The target is Skp, a periplasmic chaperone for outer membrane proteins, from Aquificales.

Target sequence: MKKFLSLFLLLLVITGYSYAQEKLAYVDLIKVMNQSKTGHNLRKEIEDKFNFYKQKIKDMQNQIEEIKKQLESPLLSDKAKSEKQAKIRELERQIRNLTIEAQTKLNKMKQDAEKQLIEKIKLAAKEYTDKNNTDIIFTNGLYGAILYASKKIDITDKIIKLLDKEEK

Starting binder sequence: MSIAKEMAEMARIYLELSGNVSPESTARVEEIAEILSKIDDDDENSWFLIFRLLDALEEAESD

All structures and outcomes described here are computed predictions, and none has been measured in an experiment.

## Round 1: Ile3Tyr

Ile3Tyr, in the binder's first helix, ranks far worse than the starting design, which remains the baseline. Ile3 rests against the target's Glu47 and Phe50, whereas the tyrosine variant cannot be placed on the target with confidence. A compact aliphatic side chain may fit where a long, rigid ring does not.

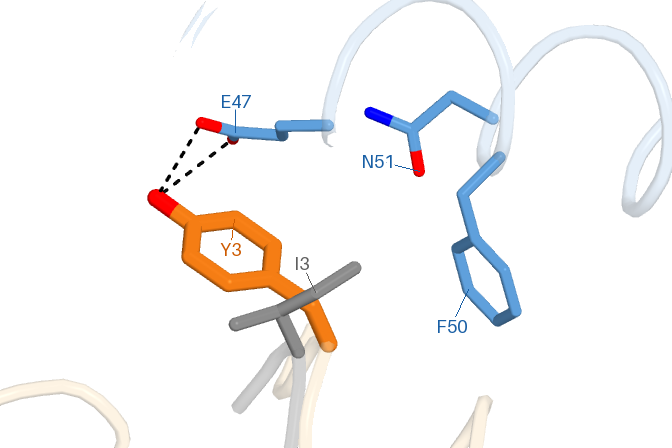
Ile3Tyr beside target Glu47, Phe50 and Asn51, with the old side chain in gray, the new one in orange and target residues in blue. Only one of the repeated predictions is pictured each time, with dashes for its possible hydrogen bonds; some don't hold up in repeat predictions, and the text doesn't count them.

## Round 2: Met7Asn

With Met7Asn, one turn along the same helix, predicted affinity falls sharply, and the mutation is dropped. Met7 lies against the target's Phe50, a natural partner for a flexible, nonpolar chain. Asparagine is shorter and polar, so it probably covers the ring poorly, though the variant yields no reliable pose to check.

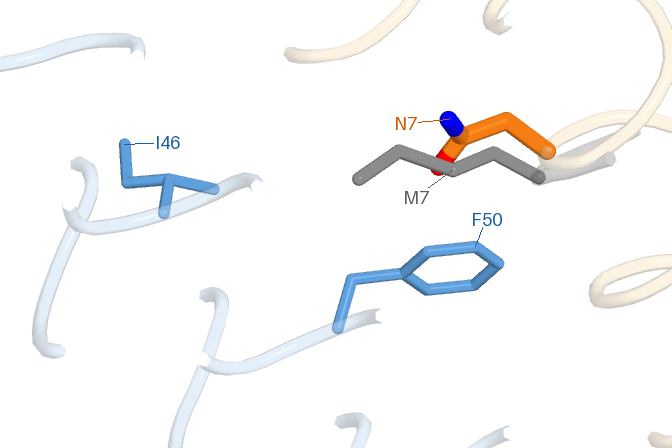
Met7Asn, overlaid on the earlier design's pose, with target Ile46 and Phe50.

## Round 3: Glu58Lys

Glu58Lys, in the binder's third helix, is computed to be favorable and becomes the baseline. Glu58 both packs against and hydrogen-bonds to the target's Asn107. Lysine keeps only the packing, while binder Leu17 gains a contact with target Ile95. The hydrogen bond appears dispensable, but the local contacts do not explain the improvement.

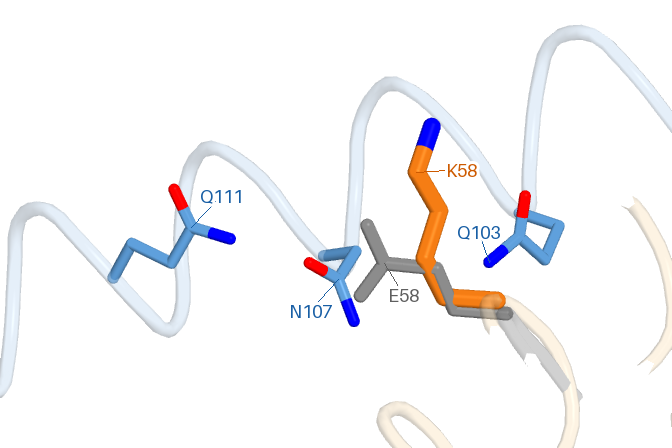
Glu58Lys with target Gln103, Asn107 and Gln111.

## Round 4: Leu54Thr

Computed binding goes down steeply with Leu54Thr, in the third helix, so the baseline keeps leucine. Leu54 nestles against the target's Leu106 and Lys110, and its backbone hydrogen-bonds to Asn107. No trustworthy pose emerges for the variant. Threonine is shorter, more polar and less suited to a helix, and any of these could matter.

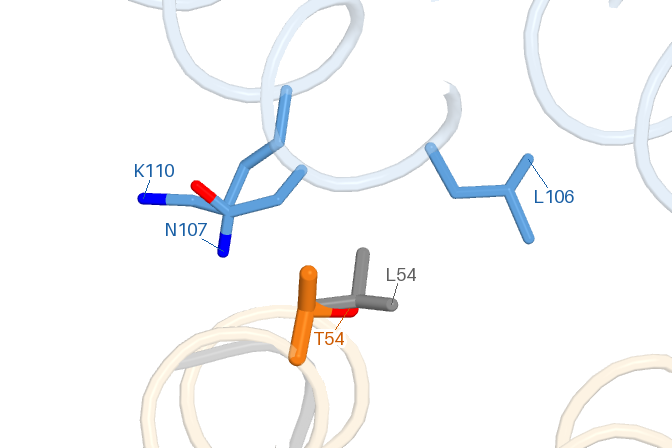
Leu54Thr, superimposed on the earlier design's pose, with target Leu106, Asn107 and Lys110.

## Round 5: Tyr14Phe + Leu54Ala

Tyr14Phe + Leu54Ala is predicted to destabilize the complex severely and is discarded. The pair strips the hydroxyl from first-helix Tyr14, which sits on the target's Thr99 and Ile100, and removes most of the side chain that meets target Leu106 and Lys110. The pose is again uncertain. Round 4 makes position 54 the likelier cause, but neither mutation is isolated.

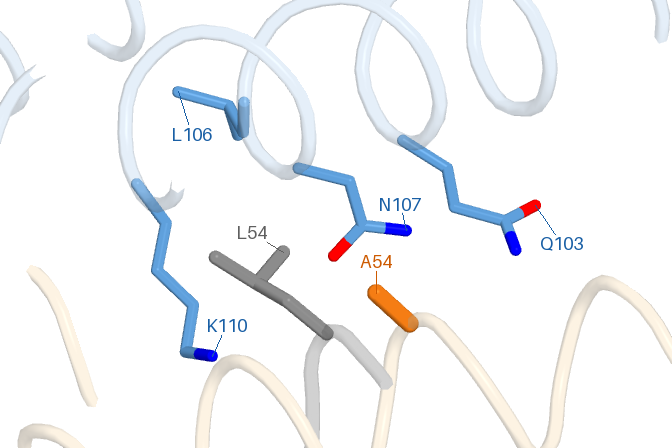
Leu54Ala with target Gln103, Leu106, Asn107 and Lys110.

## Round 6: Ser18Asn

Predicted affinity rises strongly with Ser18Asn, in the loop after the first helix, and this design takes over as the baseline. Ser18 has no steady contact with the target, whereas asparagine reaches the target's Arg96 and Ile100. Its extra length seems to extend the interface, and its amide suits a partly polar surface.

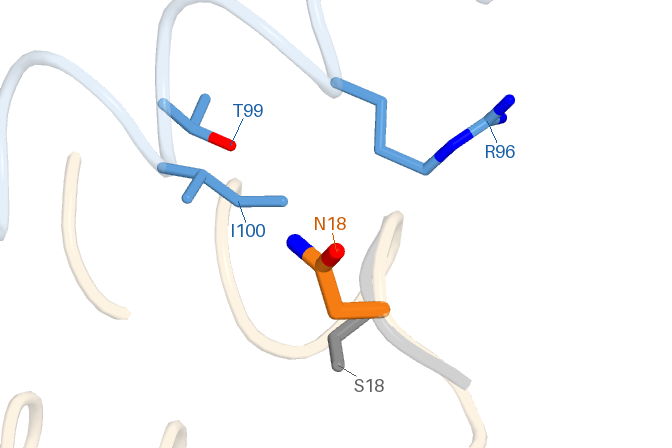
Ser18Asn with target Arg96, Thr99 and Ile100.

## Round 7: Glu61Ala + Asp63Glu

Glu61Ala + Asp63Glu, at the binder's C-terminal end, ranks about level with the baseline and is not kept. Glu61 only grazes the target's Ile100, Gln103 and Thr104, and alanine just brushes Gln103. Position 63 makes no lasting contact in either form. Binder Phe48, Arg52 and Leu57 lose their packing on target Leu142, Tyr143 and Gln103, respectively, at no evident net cost.

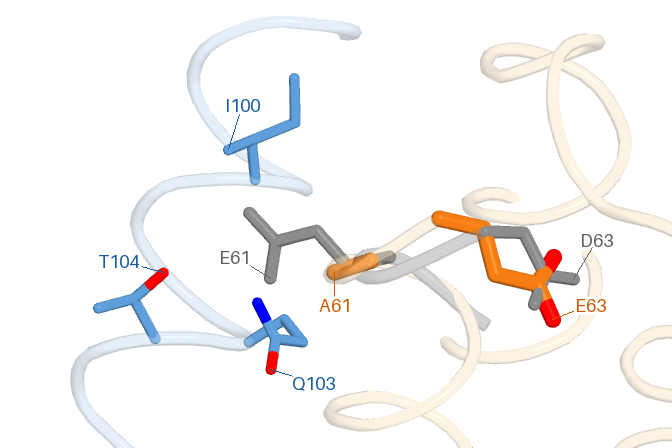
Glu61Ala + Asp63Glu with target Ile100, Gln103 and Thr104.

## Round 8: Leu17Tyr + Glu61Ala

Leu17Tyr + Glu61Ala ranks better, and both mutations enter the baseline. Leu17, at the end of the first helix, packs against the target's Ile95 and Arg96, and tyrosine extends that contact to Glu92. Ala61 remains marginal, and binder Leu57 loses touch with target Gln103. A broad ring lying along those long target side chains is a plausible source of the gain, although tyrosine is not tested alone.

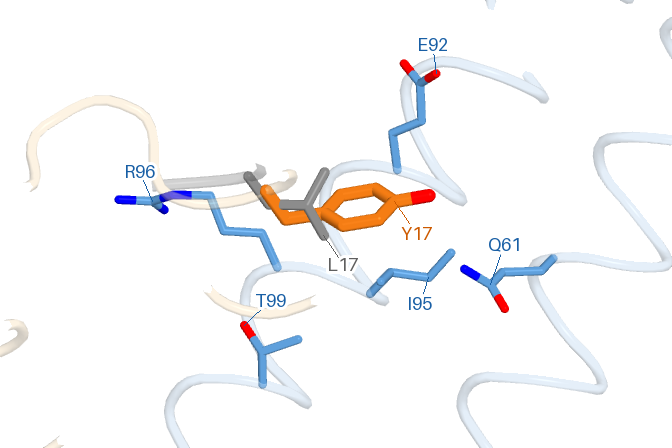
Leu17Tyr with target Gln61, Glu92, Ile95, Arg96 and Thr99.

## Round 9: Leu54Tyr

Leu54Tyr is computed to be highly unfavorable and is set aside. Tyrosine packs on the target's Asn107 but gives up leucine's contacts with Leu106 and Lys110 and the backbone hydrogen bond. The whole binder shifts: its Ile3 leaves target Glu47 and Phe50, and new contacts, including a salt bridge from binder Glu9 to target Lys54, do not compensate. The ring appears too bulky for this site.

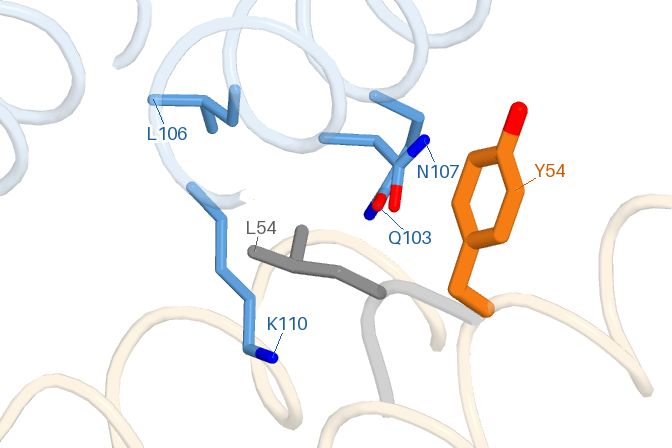
Leu54Tyr with target Gln103, Leu106, Asn107 and Lys110.

## Round 10: Lys58Arg

Lys58Arg leaves computed binding essentially unchanged, and lysine stays. Arginine packs on the target's Asn107 as lysine does. It also brings its positive charge close to target Lys110, without a noticeable net penalty. Either long, basic side chain seems to serve here.

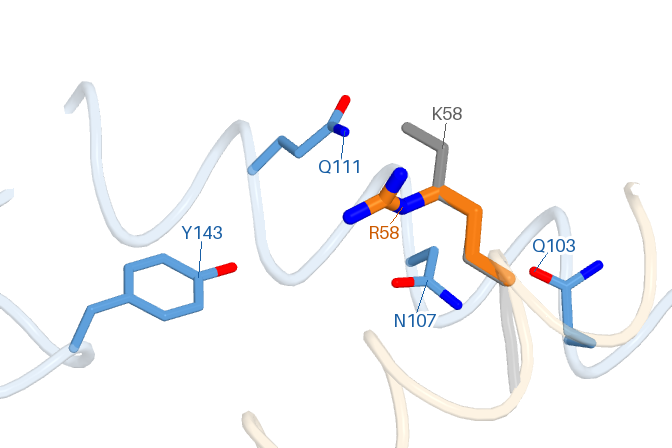
Lys58Arg with target Gln103, Asn107, Gln111 and Tyr143.

## Round 11: Glu44Pro

Predicted affinity holds steady with Glu44Pro, in the loop before the third helix, and the baseline is unchanged. Both residues hydrogen-bond to the target's Asn34 through their backbone. That bond does not use the side chain, which probably explains why so different a residue is tolerated.

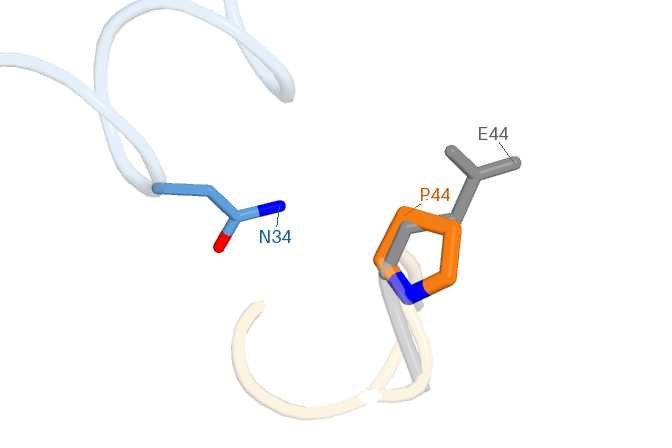
Glu44Pro with target Asn34.

## Round 12: Met10Phe + Tyr17Leu

Met10Phe + Tyr17Leu, both in the first helix, ranks about the same and is not adopted. Met10 touches the target's Phe50, Lys54 and Ile57, while phenylalanine trades Lys54 for Thr99 and Ala102. Leu17 loses target Glu92, keeps Ile95 and Arg96, and adds a backbone hydrogen bond to Arg96. Both mutations may be neutral, or a gain at one site may offset a loss at the other.

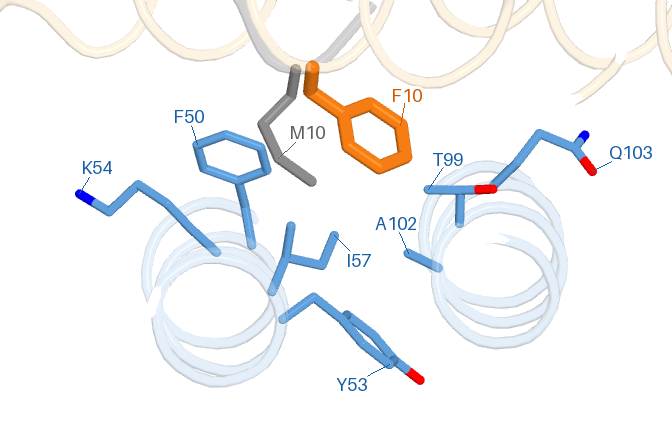
Met10Phe with target Phe50, Tyr53, Lys54, Ile57, Thr99, Ala102 and Gln103.

## Round 13: Tyr17Leu + Asn18Ser

Tyr17Leu + Asn18Ser sends computed binding far down and is rejected. In the current baseline, Asn18 hydrogen-bonds to the target's Thr99, but serine makes no steady contact. Leu17 retains target Arg96 and misses Glu92 and Ile95. Binder Leu57 regains target Gln103, yet this does not rescue the design. The result agrees with rounds 6 and 8, suggesting that this end of the first helix is an important anchor.

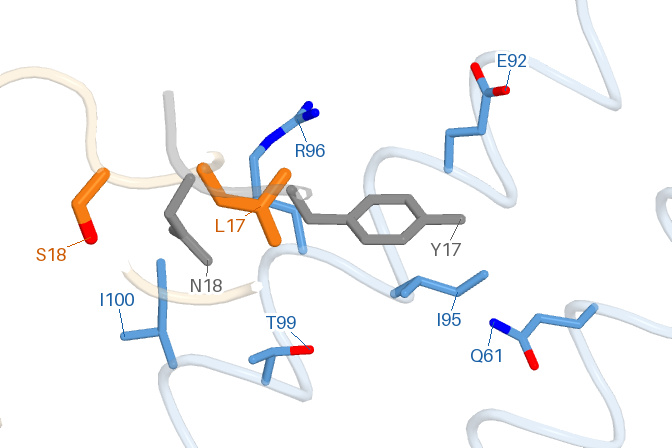
Tyr17Leu + Asn18Ser with target Gln61, Glu92, Ile95, Arg96, Thr99 and Ile100.

## Round 14: Leu54Met

Leu54Met is computed to be neutral, so leucine remains. Methionine reproduces the packing on the target's Leu106 and Lys110 and the backbone hydrogen bond to Asn107. Taken with the threonine, alanine and tyrosine variants, this points to a site that needs a nonpolar side chain of about leucine's size.

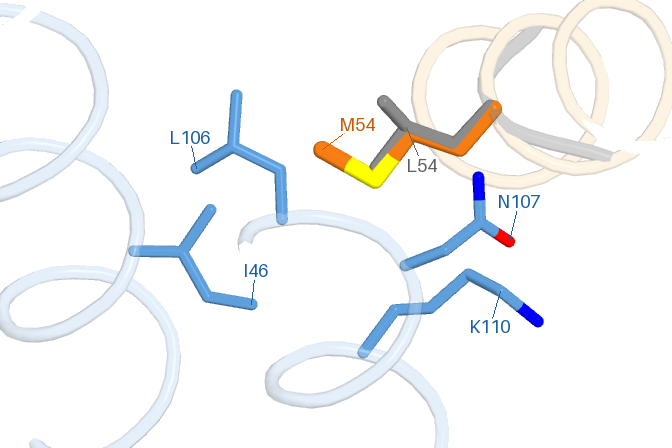
Leu54Met with target Ile46, Leu106, Asn107 and Lys110.

## Round 15: Ile13Lys + Tyr17Glu

Ile13Lys + Tyr17Glu, in the first helix, ranks far worse and is not carried forward. Ile13 lightly touches the target's Ile57, Gln61 and Thr99, and Tyr17 covers Glu92, Ile95 and Arg96. Neither charged replacement holds a contact, and binder Asn18 loses its hydrogen bond to target Thr99. Glutamate forms no salt bridge with nearby Arg96, so this patch seems to reward packing over charge, though the two mutations cannot be separated.

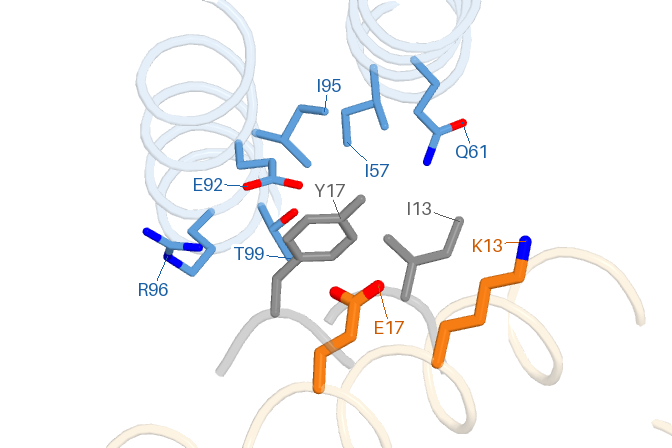
Ile13Lys + Tyr17Glu with target Ile57, Gln61, Glu92, Ile95, Arg96 and Thr99.

## Round 16: Glu6Ile

Predicted affinity falls with Glu6Ile, in the first helix, and glutamate is retained. Glu6 packs on the target's Phe50 and Lys54 and forms a salt bridge with that lysine. Isoleucine keeps only the packing on Lys54. Farther away, binder Ile50 picks up target Phe50, and binder Arg52 loses its salt bridge to target Glu114. The missing charge pairs are a likely reason for the decline.

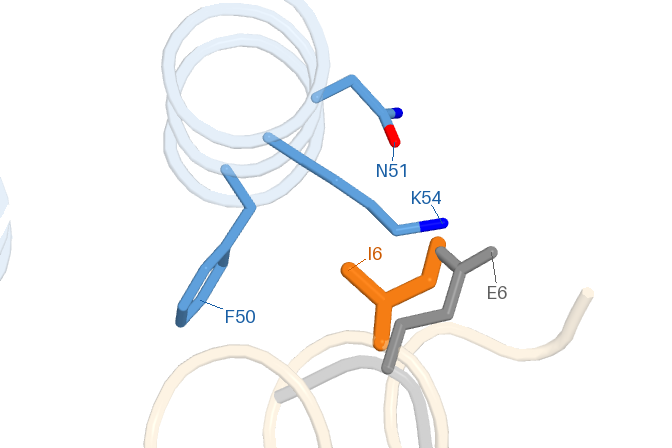
Glu6Ile with target Phe50, Asn51 and Lys54.

## Round 17: Asn18Ser + Arg52Leu

Asn18Ser + Arg52Leu is predicted to destabilize the complex, and the baseline stands. Serine loses the hydrogen bond to the target's Thr99 and only skims Arg96. Arg52, in the third helix, pairs with target Glu114 while sitting near the like charge of Lys110, and leucine makes no steady contact. Given round 6, serine alone could account for the drop, so the value of Arg52 is unresolved.

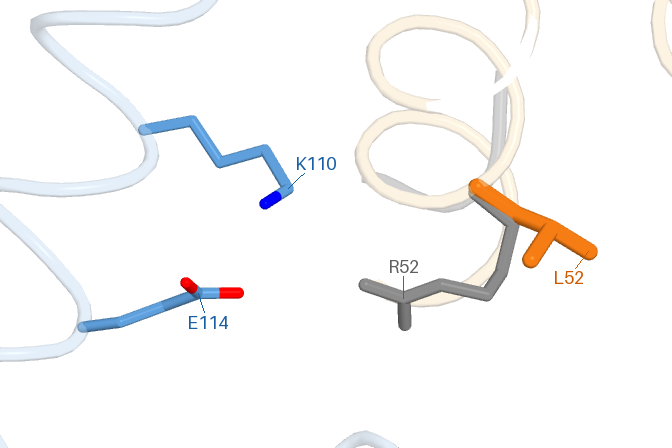
Arg52Leu with target Lys110 and Glu114.

## Round 18: Glu44Ser

Glu44Ser makes no appreciable difference to computed binding and is not kept. Serine preserves the loop's backbone hydrogen bond to the target's Asn34, as proline does, again suggesting that the side chain matters little.

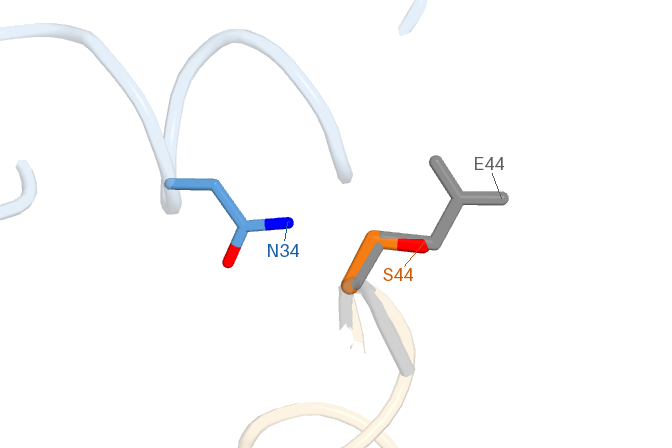
Glu44Ser with target Asn34.

## Final design

The best design is the baseline from round 8, carrying Leu17Tyr + Ser18Asn + Glu58Lys + Glu61Ala. It ranks far better than the start, and its interface is predicted with confidence.

Final binder sequence: MSIAKEMAEMARIYLEYNGNVSPESTARVEEIAEILSKIDDDDENSWFLIFRLLDALKEAASD

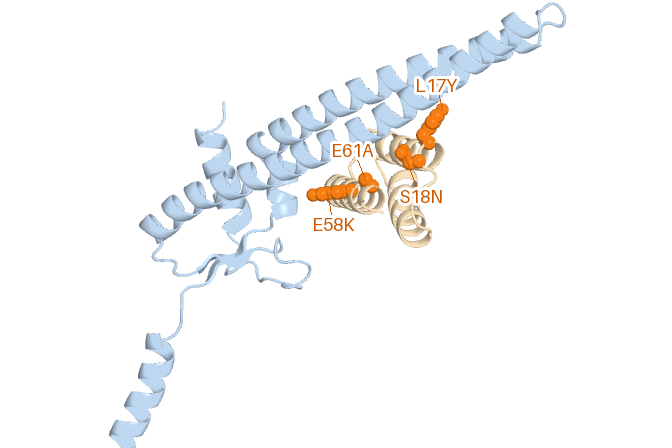
The final complex, with the target in pale blue, the binder in pale orange and side chains that differ from the start as orange spheres.

## What the target wants

Along the binder's first helix, the predictions favor nonpolar cover for the target's Phe50, supplied by Ile3, Met7 and Met10, with an acidic residue at position 6 facing target Lys54. Farther along, binder Tyr14 rests on target Thr99 and Ile100, and position 17 suits tyrosine, or possibly leucine, against target Ile95 and Arg96. Asparagine at binder position 18, within reach of target Thr99, gives the largest predicted gain.

In the third helix, the predictions favor leucine or methionine at position 54, against target Leu106 and Lys110, and lysine or arginine at 58, against target Asn107. Binder Trp47, Phe48 and Phe51 cover the target surface around Ile30, Met33 and Ile46, and binder Asp55 pairs with target Lys110, but these four positions are untested. Binder positions 44, 61 and 63 appear tolerant.

The predictions disfavor tyrosine at binder positions 3 and 54, short polar residues at 7 and 54, isoleucine at 6, serine at 18, and lysine at 13 combined with glutamate at 17.